# Shaping a minibinder against a SnoaL-like domain

The target is a SnoaL-like domain-containing protein from Methylococcaceae. Its site spans several strands and adjoining loops, mixing nonpolar patches, charged side chains and exposed backbone.

Target sequence: MKYSIISMALCAGLLFPVRQSVAAGETLSPVAEATADVARWNSAVAQGNLNGILSLFTQDAMVIEPAGQVAHNSGEIRDFWKSMLEAPQGMSQFRLVKARRESEDTVVTRMEVIADKPLGKPTGSHLSYHYQGLVNHVLKQQADGSWKVQVQRWNDGTRLVEE

Starting binder: MSIEELFDKLMFRLSMLYIKYEKKGNVFAMETLSSIISILAKVKNLYYKGNLSEKDKEAIRDFVKIILKSLDILAKRFDKMS

Predicted complex (target, then binder):
């Protein structure tokens, strides 16, 4: 029965044992998916739409934050993005640099961004960072065909600032 | 535990994880760990320059503790990828 998957196939000029590949039918180019992702993120950020931003993540998403901390559940991701949207200088738009396909359902992107955020939380601390760096998205295609962020990694781009 | 001891513990944990994922060929993990190592180096330099307030030193202590906790979470995620 190994060949039944193939044979269902098999219909076009490729009547060899079945290859299960349907990659062309499931995905756009990695650049097209990354461009759409950047557009969704820039729109949500520009609107200050926290719930809109959170909806762009998968249910099991993780953020590796600019200072290297990890947000690994919805509450922690919400806290991170709330603080980013409240930053005094705000943040620049994401600008796509590169995209590649990792697998049928996975695209990895690289984007530039500038942002500021306090380091740590003790009252009276004057430490903060200026971030200018590269962010990766690991985009995963969902069952409904949409693409959402499974991992957002803020690569090192920090410059620590004393008040 | 002192901030200096926390730095040493964190650097040791990062190094061991880096070696683990290097052996597995997990590029995403290696890049992530390299990024955290780079951030840690900057924080250590700031700390060892001196002249930080006690509040700023406590902010660094909290940062290092949070990163230490994050490594277990990262390792679990990286292991699912390999």
């Amino acid at each position: 029965m190994k060949y039944s998957i193939i044979s269902m196939a098999l219909c076009a000029g490729l009547l060899f044992p079945v290859r299960q590949s349907v990659a062309a039918g499931e995905t756009l180019s990695p650049v097209a998916e990354a461009t759409a992702d950047v557009a969704r993120w820039n729109s949500a950020v520009a609107q200050g739409n926290l719930n809109g931003i959170l909806s762009l993540f998968t249910q099991d998403a993780m953020v590796i934050e600019p200072a290297g901390q990890v947000a690994h559940n919805s509450g922690e991701i919400r806290d991170f993005w709330k603080s980013m949207l409240e930053a005094p200088q705000g943040m620049s738009q994401f600008r796509l640099v590169k995209a590649r396909r990792e697998s049928e359902d996975t695209v990895v992107t690289r984007m530039e961004v500038i942002a500021d955020k306090p380091l740590g939380k003790p009252t009276g601390s004057h430490l903060s960072y200026h971030y200018q760096g590269l962010v990766n998205h690991v985009l995963k295609q969902q069952a409904d065909g949409s693409w959402k962020v499974q991992v957002q990694r803020w690569n090192d781009g920090t410059r620590l600032v004393e008040e | 535990m002192s901030i200096e001891e926390l730095f040493d513990k964190l650097m040791f944990r990062l190094s061991m994880l880096y070696i683990k994922y290097e052996k597995k060929g997990n590029v995403f993990a290696m890049e992530t760990l390299s990024s955290i190592i780079s951030i840690l180096a900057k924080v250590k330099n700031l700390y060892y320059k001196g002249n930080l307030s006690e509040k700023d030193k406590e902010a660094i202590r909290d940062f290092v503790k949070i990163i230490l906790k994050s490594l277990d979470i990262l390792a679990k995620r990286f292991d699912k990828m390999s």

The 82-residue binder meets the site through helix 2 (including positions 28–46) and helix 3 (including 55–77). All structures and binding outcomes here are computer predictions, not measurements.

Each variant is made from, and compared with, the best design so far: the incumbent. Target residues are labelled "target"; all others are the binder's.

## Variant 1

What do S38K, V43M and I67T do? S38 hydrogen-bonds to target D156, V43 grazes target L160, and I67 rests on target G68.

Prediction: Binding is much weaker, with no reliable pose. Polar threonine may cover target G68 poorly, though no change is isolated.

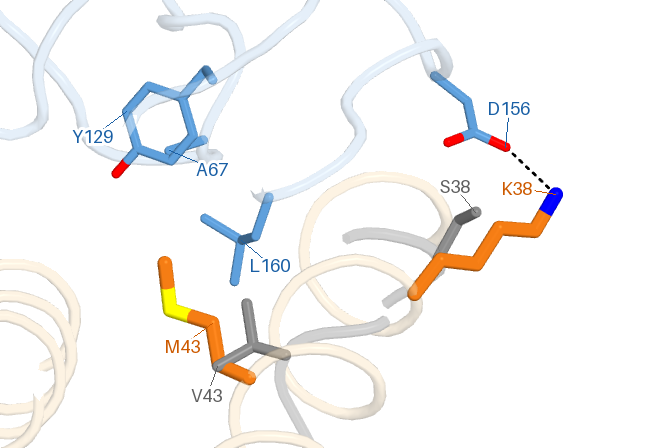
V43M and S38K near target A67, Y129, D156 and L160, with old side chains gray, new ones orange and target residues blue. The close-ups each come from a single predicted structure, whose polar contacts are dashed; the description keeps to bonds found in a majority of the models.

## Variant 2

How do F28Y, S38D and F63W fare? F28 lies against target V151 and R153, S38 bonds to target D156, and F63 covers target A67.

Prediction: Much weaker binding results, and placement is uncertain. D38 may repel target D156, and the larger rings may crowd.

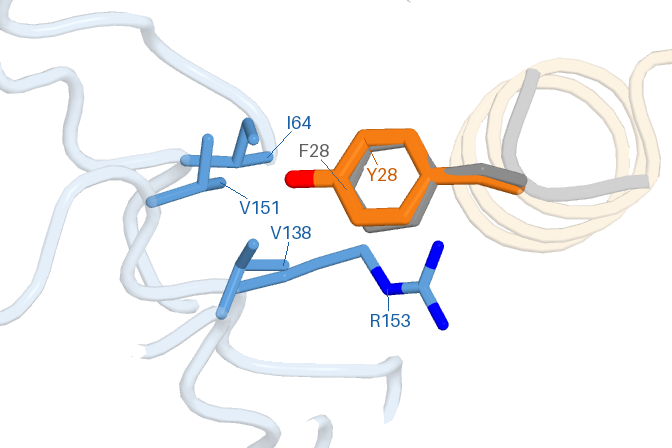
F28Y overlaid on the incumbent's pose, near target I64, V138, V151 and R153.

## Variant 3

What follows from E31H, S70K and R77L? E31 forms a salt bridge with target R153; S70 and R77 hydrogen-bond to the backbone of target V70 and D60, respectively.

Prediction: Binding is far weaker, without a dependable pose. Removing three polar anchors together is a plausible cause.

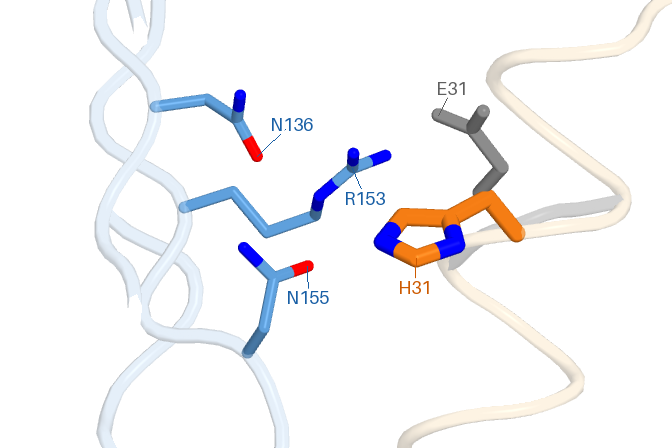
E31H overlaid on the incumbent's pose, near target N136, R153 and N155.

## Variant 4

What about I39F and L46M? I39 touches target A67 and D156, while L46 meets target L127, L160 and E162.

Prediction: Binding weakens. F39 trades target D156 for target T158 and L160, M46 keeps only target L160, and I36 gains target G68. The ring may fit this loop region less well.

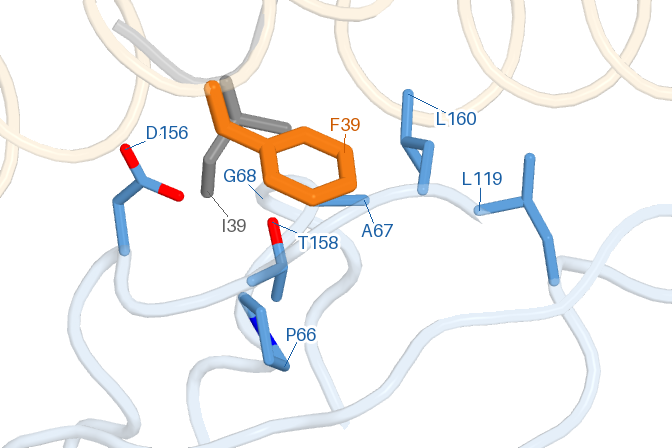
I39F among target P66, A67, G68, L119, D156, T158 and L160.

## Variant 5

What happens with S38K and K42E? S38 hydrogen-bonds to target D156; K42 forms a salt bridge with it and bonds to target T158's backbone.

Prediction: This variant binds more weakly. K38 only brushes target D156, and E42 bonds to target L160's backbone instead. Losing the salt bridge probably hurts.

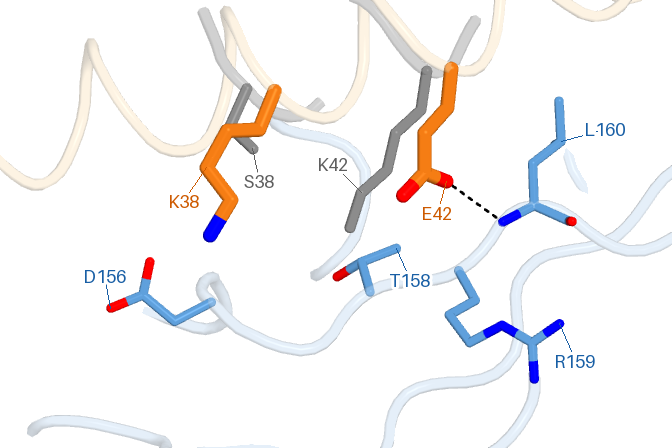
K42E and S38K beside target D156, T158, R159 and L160.

## Variant 6

How do S38E and D62E perform? S38 bonds to target D156, while D62 has no lasting target contact.

Prediction: Binding becomes much weaker, and no trustworthy pose emerges. As in variant 2, an acid at 38 may repel target D156.

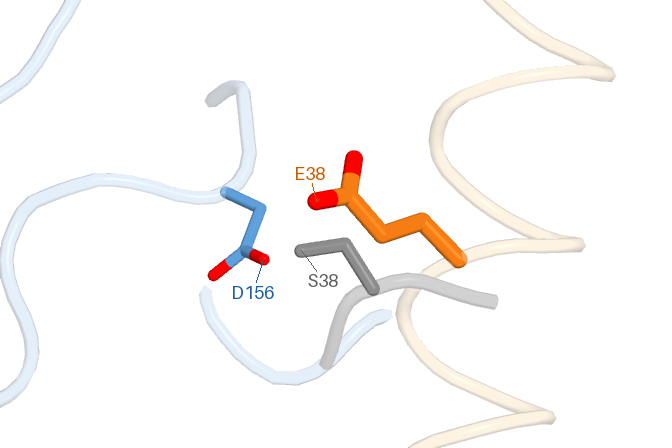
S38E beside target D156.

## Variant 7

What do T32A and I73H bring? T32 touches target I64 and hydrogen-bonds to target R153; I73 leans on target H72.

Prediction: Binding is far weaker, with the pose unresolved. Alanine lacks threonine's hydroxyl and bulk, which may matter, although H73 could also contribute.

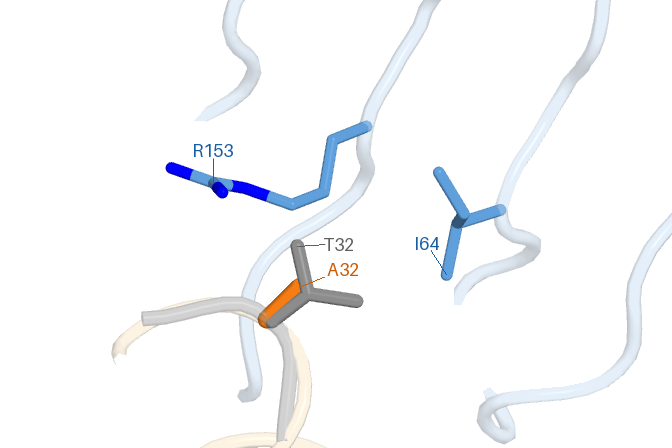
T32A overlaid on the incumbent's pose, near target I64 and R153.

## Variant 8

What comes of I39V, I67M and L74Q? I39 meets target A67 and D156, I67 meets target G68, and L74 covers target M62, I64 and V70.

Prediction: Much weaker binding, with no settled placement. Polar glutamine probably suits that greasy patch poorly.

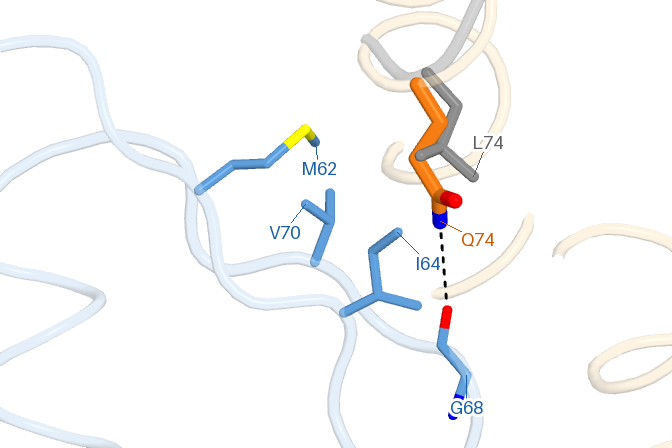
L74Q near target M62, I64, G68 and V70.

## Variant 9

How do K42D and R77F play out? K42 pairs with target D156, and R77 bonds to target D60's backbone while touching target M62.

Prediction: Binding is much weaker and the pose uncertain. Aspartate would face a like charge, and phenylalanine cannot supply arginine's hydrogen bond.

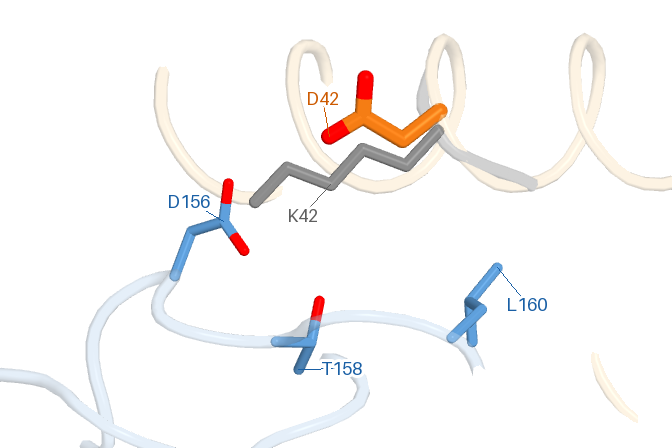
K42D overlaid on the incumbent's pose, near target D156, T158 and L160.

## Variant 10

What about I39M and S70E? I39 contacts target A67 and D156; S70 bonds to target V70's backbone.

Prediction: The pair gives far weaker binding and no reliable pose. Glutamate may be too long to replace serine's close approach.

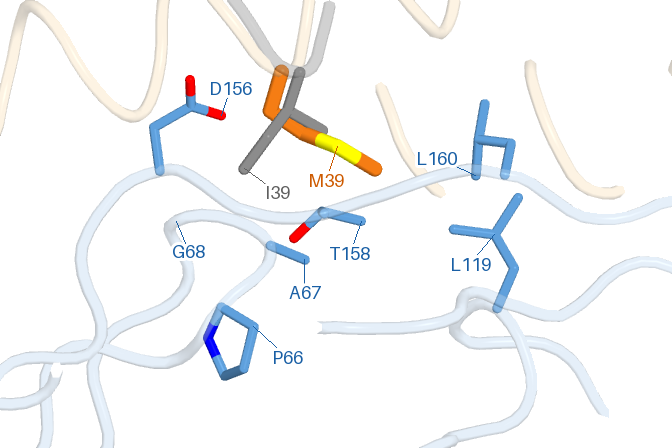
I39M among target P66, A67, G68, L119, D156, T158 and L160.

## Variant 11

Where do E58R and L74F lead? E58 makes no persistent contact, while L74 sits on target M62, I64 and V70.

Prediction: Binding turns much weaker, without a dependable placement. A rigid ring may overfill leucine's space.

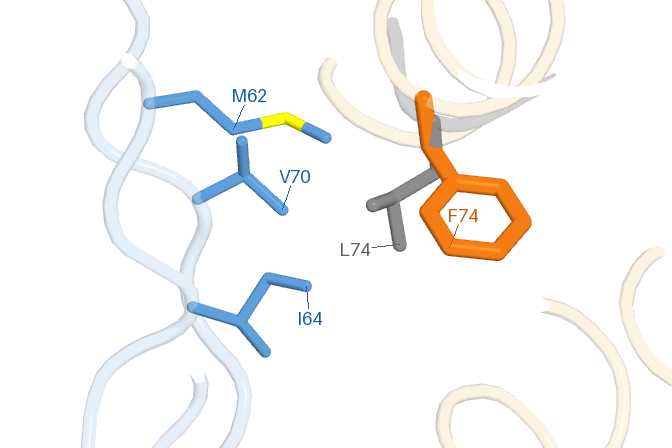
L74F near target M62, I64 and V70.

## Variant 12

What do S38K, F63N and I67M do? S38 bonds to target D156, while F63 and I67 rest on target A67 and G68, respectively.

Prediction: Binding is stronger, and all three changes pass into the new incumbent. N63 hydrogen-bonds to target Q69 and target A67's backbone, M67 spans target G68 and Q69, and K38 lies against target D156. I36 takes over target I64 from L74, and I39 gains target G68.

An amide plausibly suits this exposed backbone better than a ring. S38K and I67M also appear in weaker variants, which points toward N63 without isolating it.

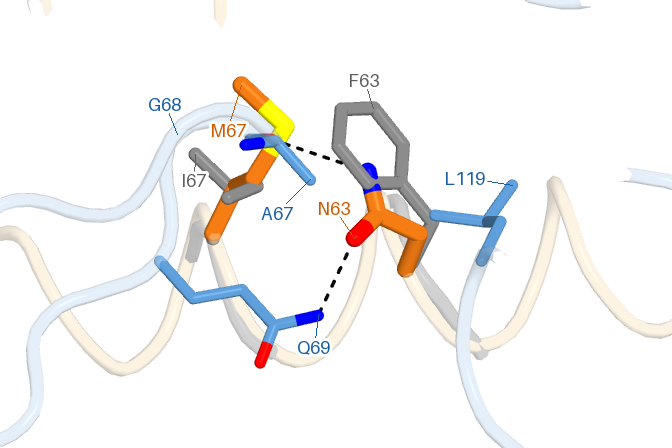
F63N and I67M near target A67, G68, Q69 and L119.

## Variant 13

How do D56K, S70D and L74I fare? D56 hydrogen-bonds to target S125 and H126, close to the like charge of target E162. S70 bonds to target V70, and L74 covers target M62 and V70.

Prediction: Far weaker binding accompanies a different pose, where none of the three holds contact. Lost hydrogen bonds may outweigh any relief of repulsion.

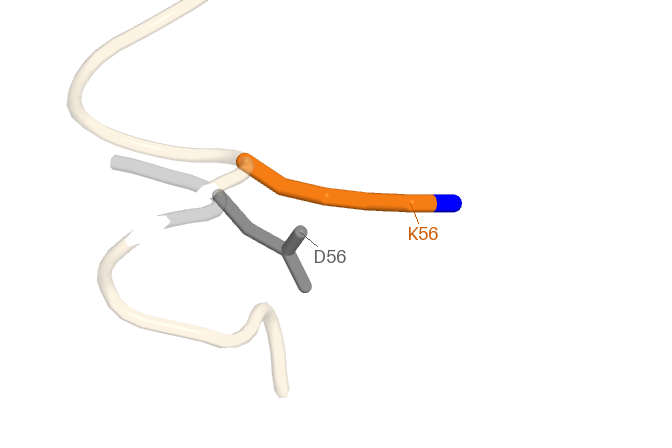
D56K with the two binders superposed and no target residue near enough to draw.

## Variant 14

What follows from F28Y, N51Y and K55T? F28 contacts target V138, V151 and R153, loop residue N51 grazes target E162, and K55 touches target G124.

Prediction: Binding weakens. The binder shifts, and all three positions lose steady contact. Tyrosine's hydroxyl may be unwelcome beside the target's valines, consistent with variant 2.

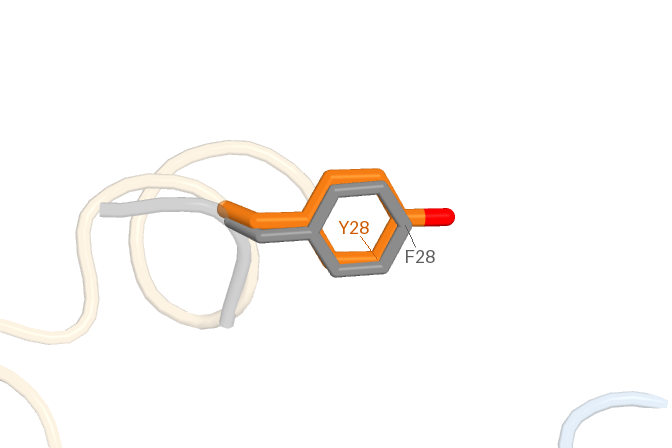
F28Y with the two binders superposed and no target residue near enough to draw.

## Variant 15

What happens with L46M and E58A? L46 rests on target L160, and E58 has no steady target partner.

Prediction: Binding is much weaker, with no trustworthy pose. The contacts do not explain so large an effect.

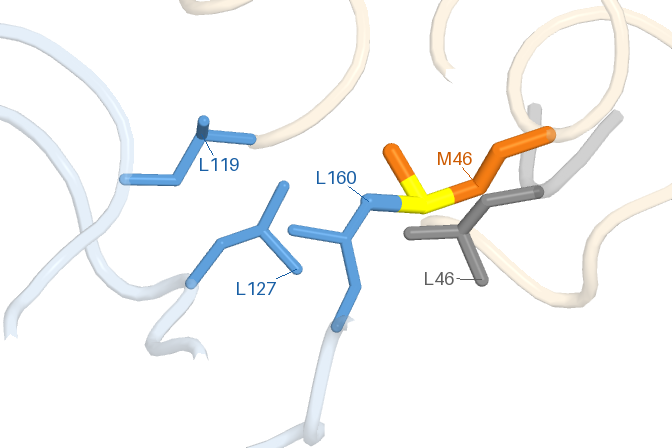
L46M near target L119, L127 and L160.

## Variant 16

What about V43M and L46M? V43 only skims target L160, while L46 rests on it.

Prediction: Binding is much stronger, and the incumbent now carries both methionines. M43 reaches target A67 and L160, M46 retains target L160, and D56 adds packing against target H126.

The longer, flexible side chain at 43 probably fills space that valine leaves open. Both changes also occur in weaker variants, so their value seems to depend on context.

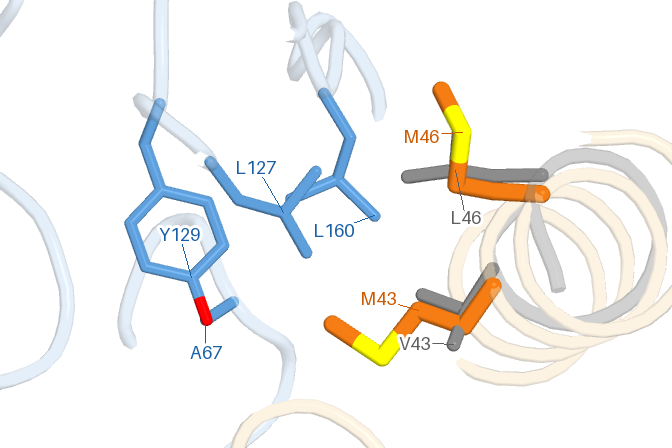
L46M and V43M near target A67, L127, Y129 and L160.

## Variant 17

How do E31R, L74F and R77Y perform? E31 pairs with target R153, L74 covers target M62 and V70, and R77 bonds to target D60's backbone.

Prediction: Weaker binding comes with an altered pose, leaving all three without steady contact. R31 may repel target R153, and the rings may fit poorly.

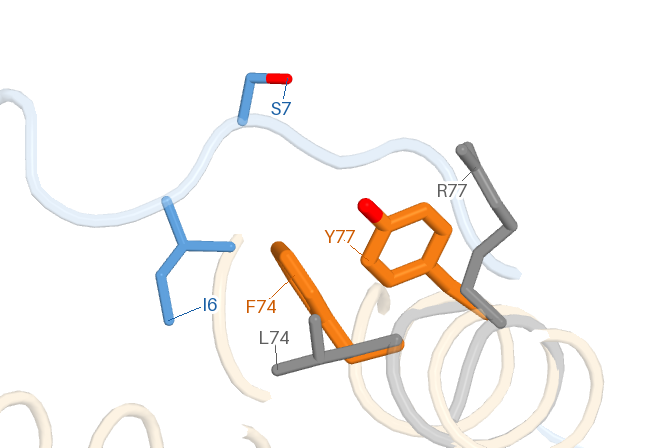
L74F and R77Y with the two binders superposed, near target I6 and S7.

## Variant 18

What do F28L, S35D and I66A bring? F28 contacts target V138, V151 and R153, S35 bonds to target D156's backbone, and I66 touches target Q69.

Prediction: Binding is about the same, so the incumbent stays. L28 keeps only target V138, and A66 still touches target Q69. D35 retains the backbone bond and adds a salt bridge with target R153, perhaps offsetting the lost packing.

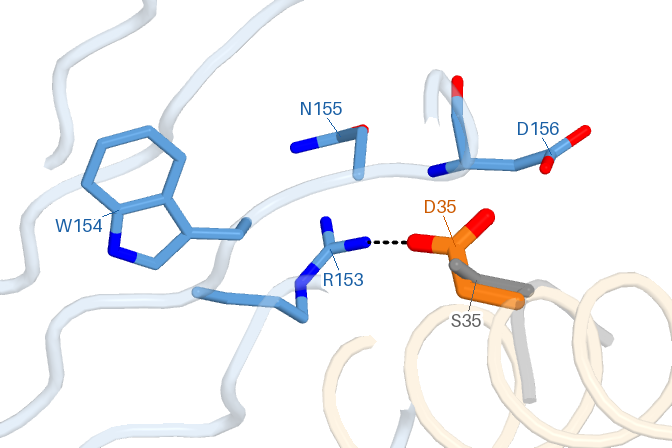
S35D near target R153, W154, N155 and D156.

## What this target wants

The best design is variant 16, carrying S38K, V43M, L46M, F63N and I67M. Its modelled interface is confident, and its predicted binding is much stronger than the starting binder's.

Final binder: MSIEELFDKLMFRLSMLYIKYEKKGNVFAMETLSSIIKILAKMKNMYYKGNLSEKDKEAIRDNVKIMLKSLDILAKRFDKMS

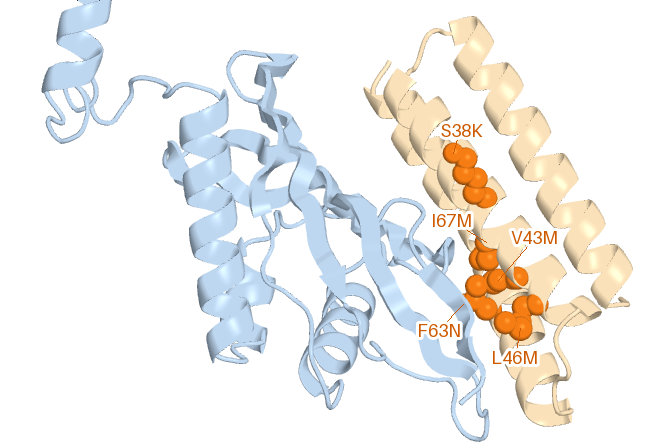
The final complex, with the target pale blue, the binder pale orange and changed side chains as orange spheres.

Every variant combines changes, so preferences at single positions remain inferences.

On helix 2, the predictions favor a nonpolar residue at 28, with E31 and T32 engaging target R153. Around target D156, they favor a hydrogen-bonding side chain at 35, isoleucine at 39 and lysine at 38 and 42. Paired methionines at 43 and 46 suit target L160.

On helix 3, they favor hydrogen bonds to target backbone from D56, N63, S70 and R77. Nonpolar packing completes the interface, with M67 over target G68 and Q69, and L74 over target M62 and V70.

The predictions argue against acids at 38 or 42, a base at 31, tyrosine at 28, charge at 70, and aromatic rings at 39, 74 or 77.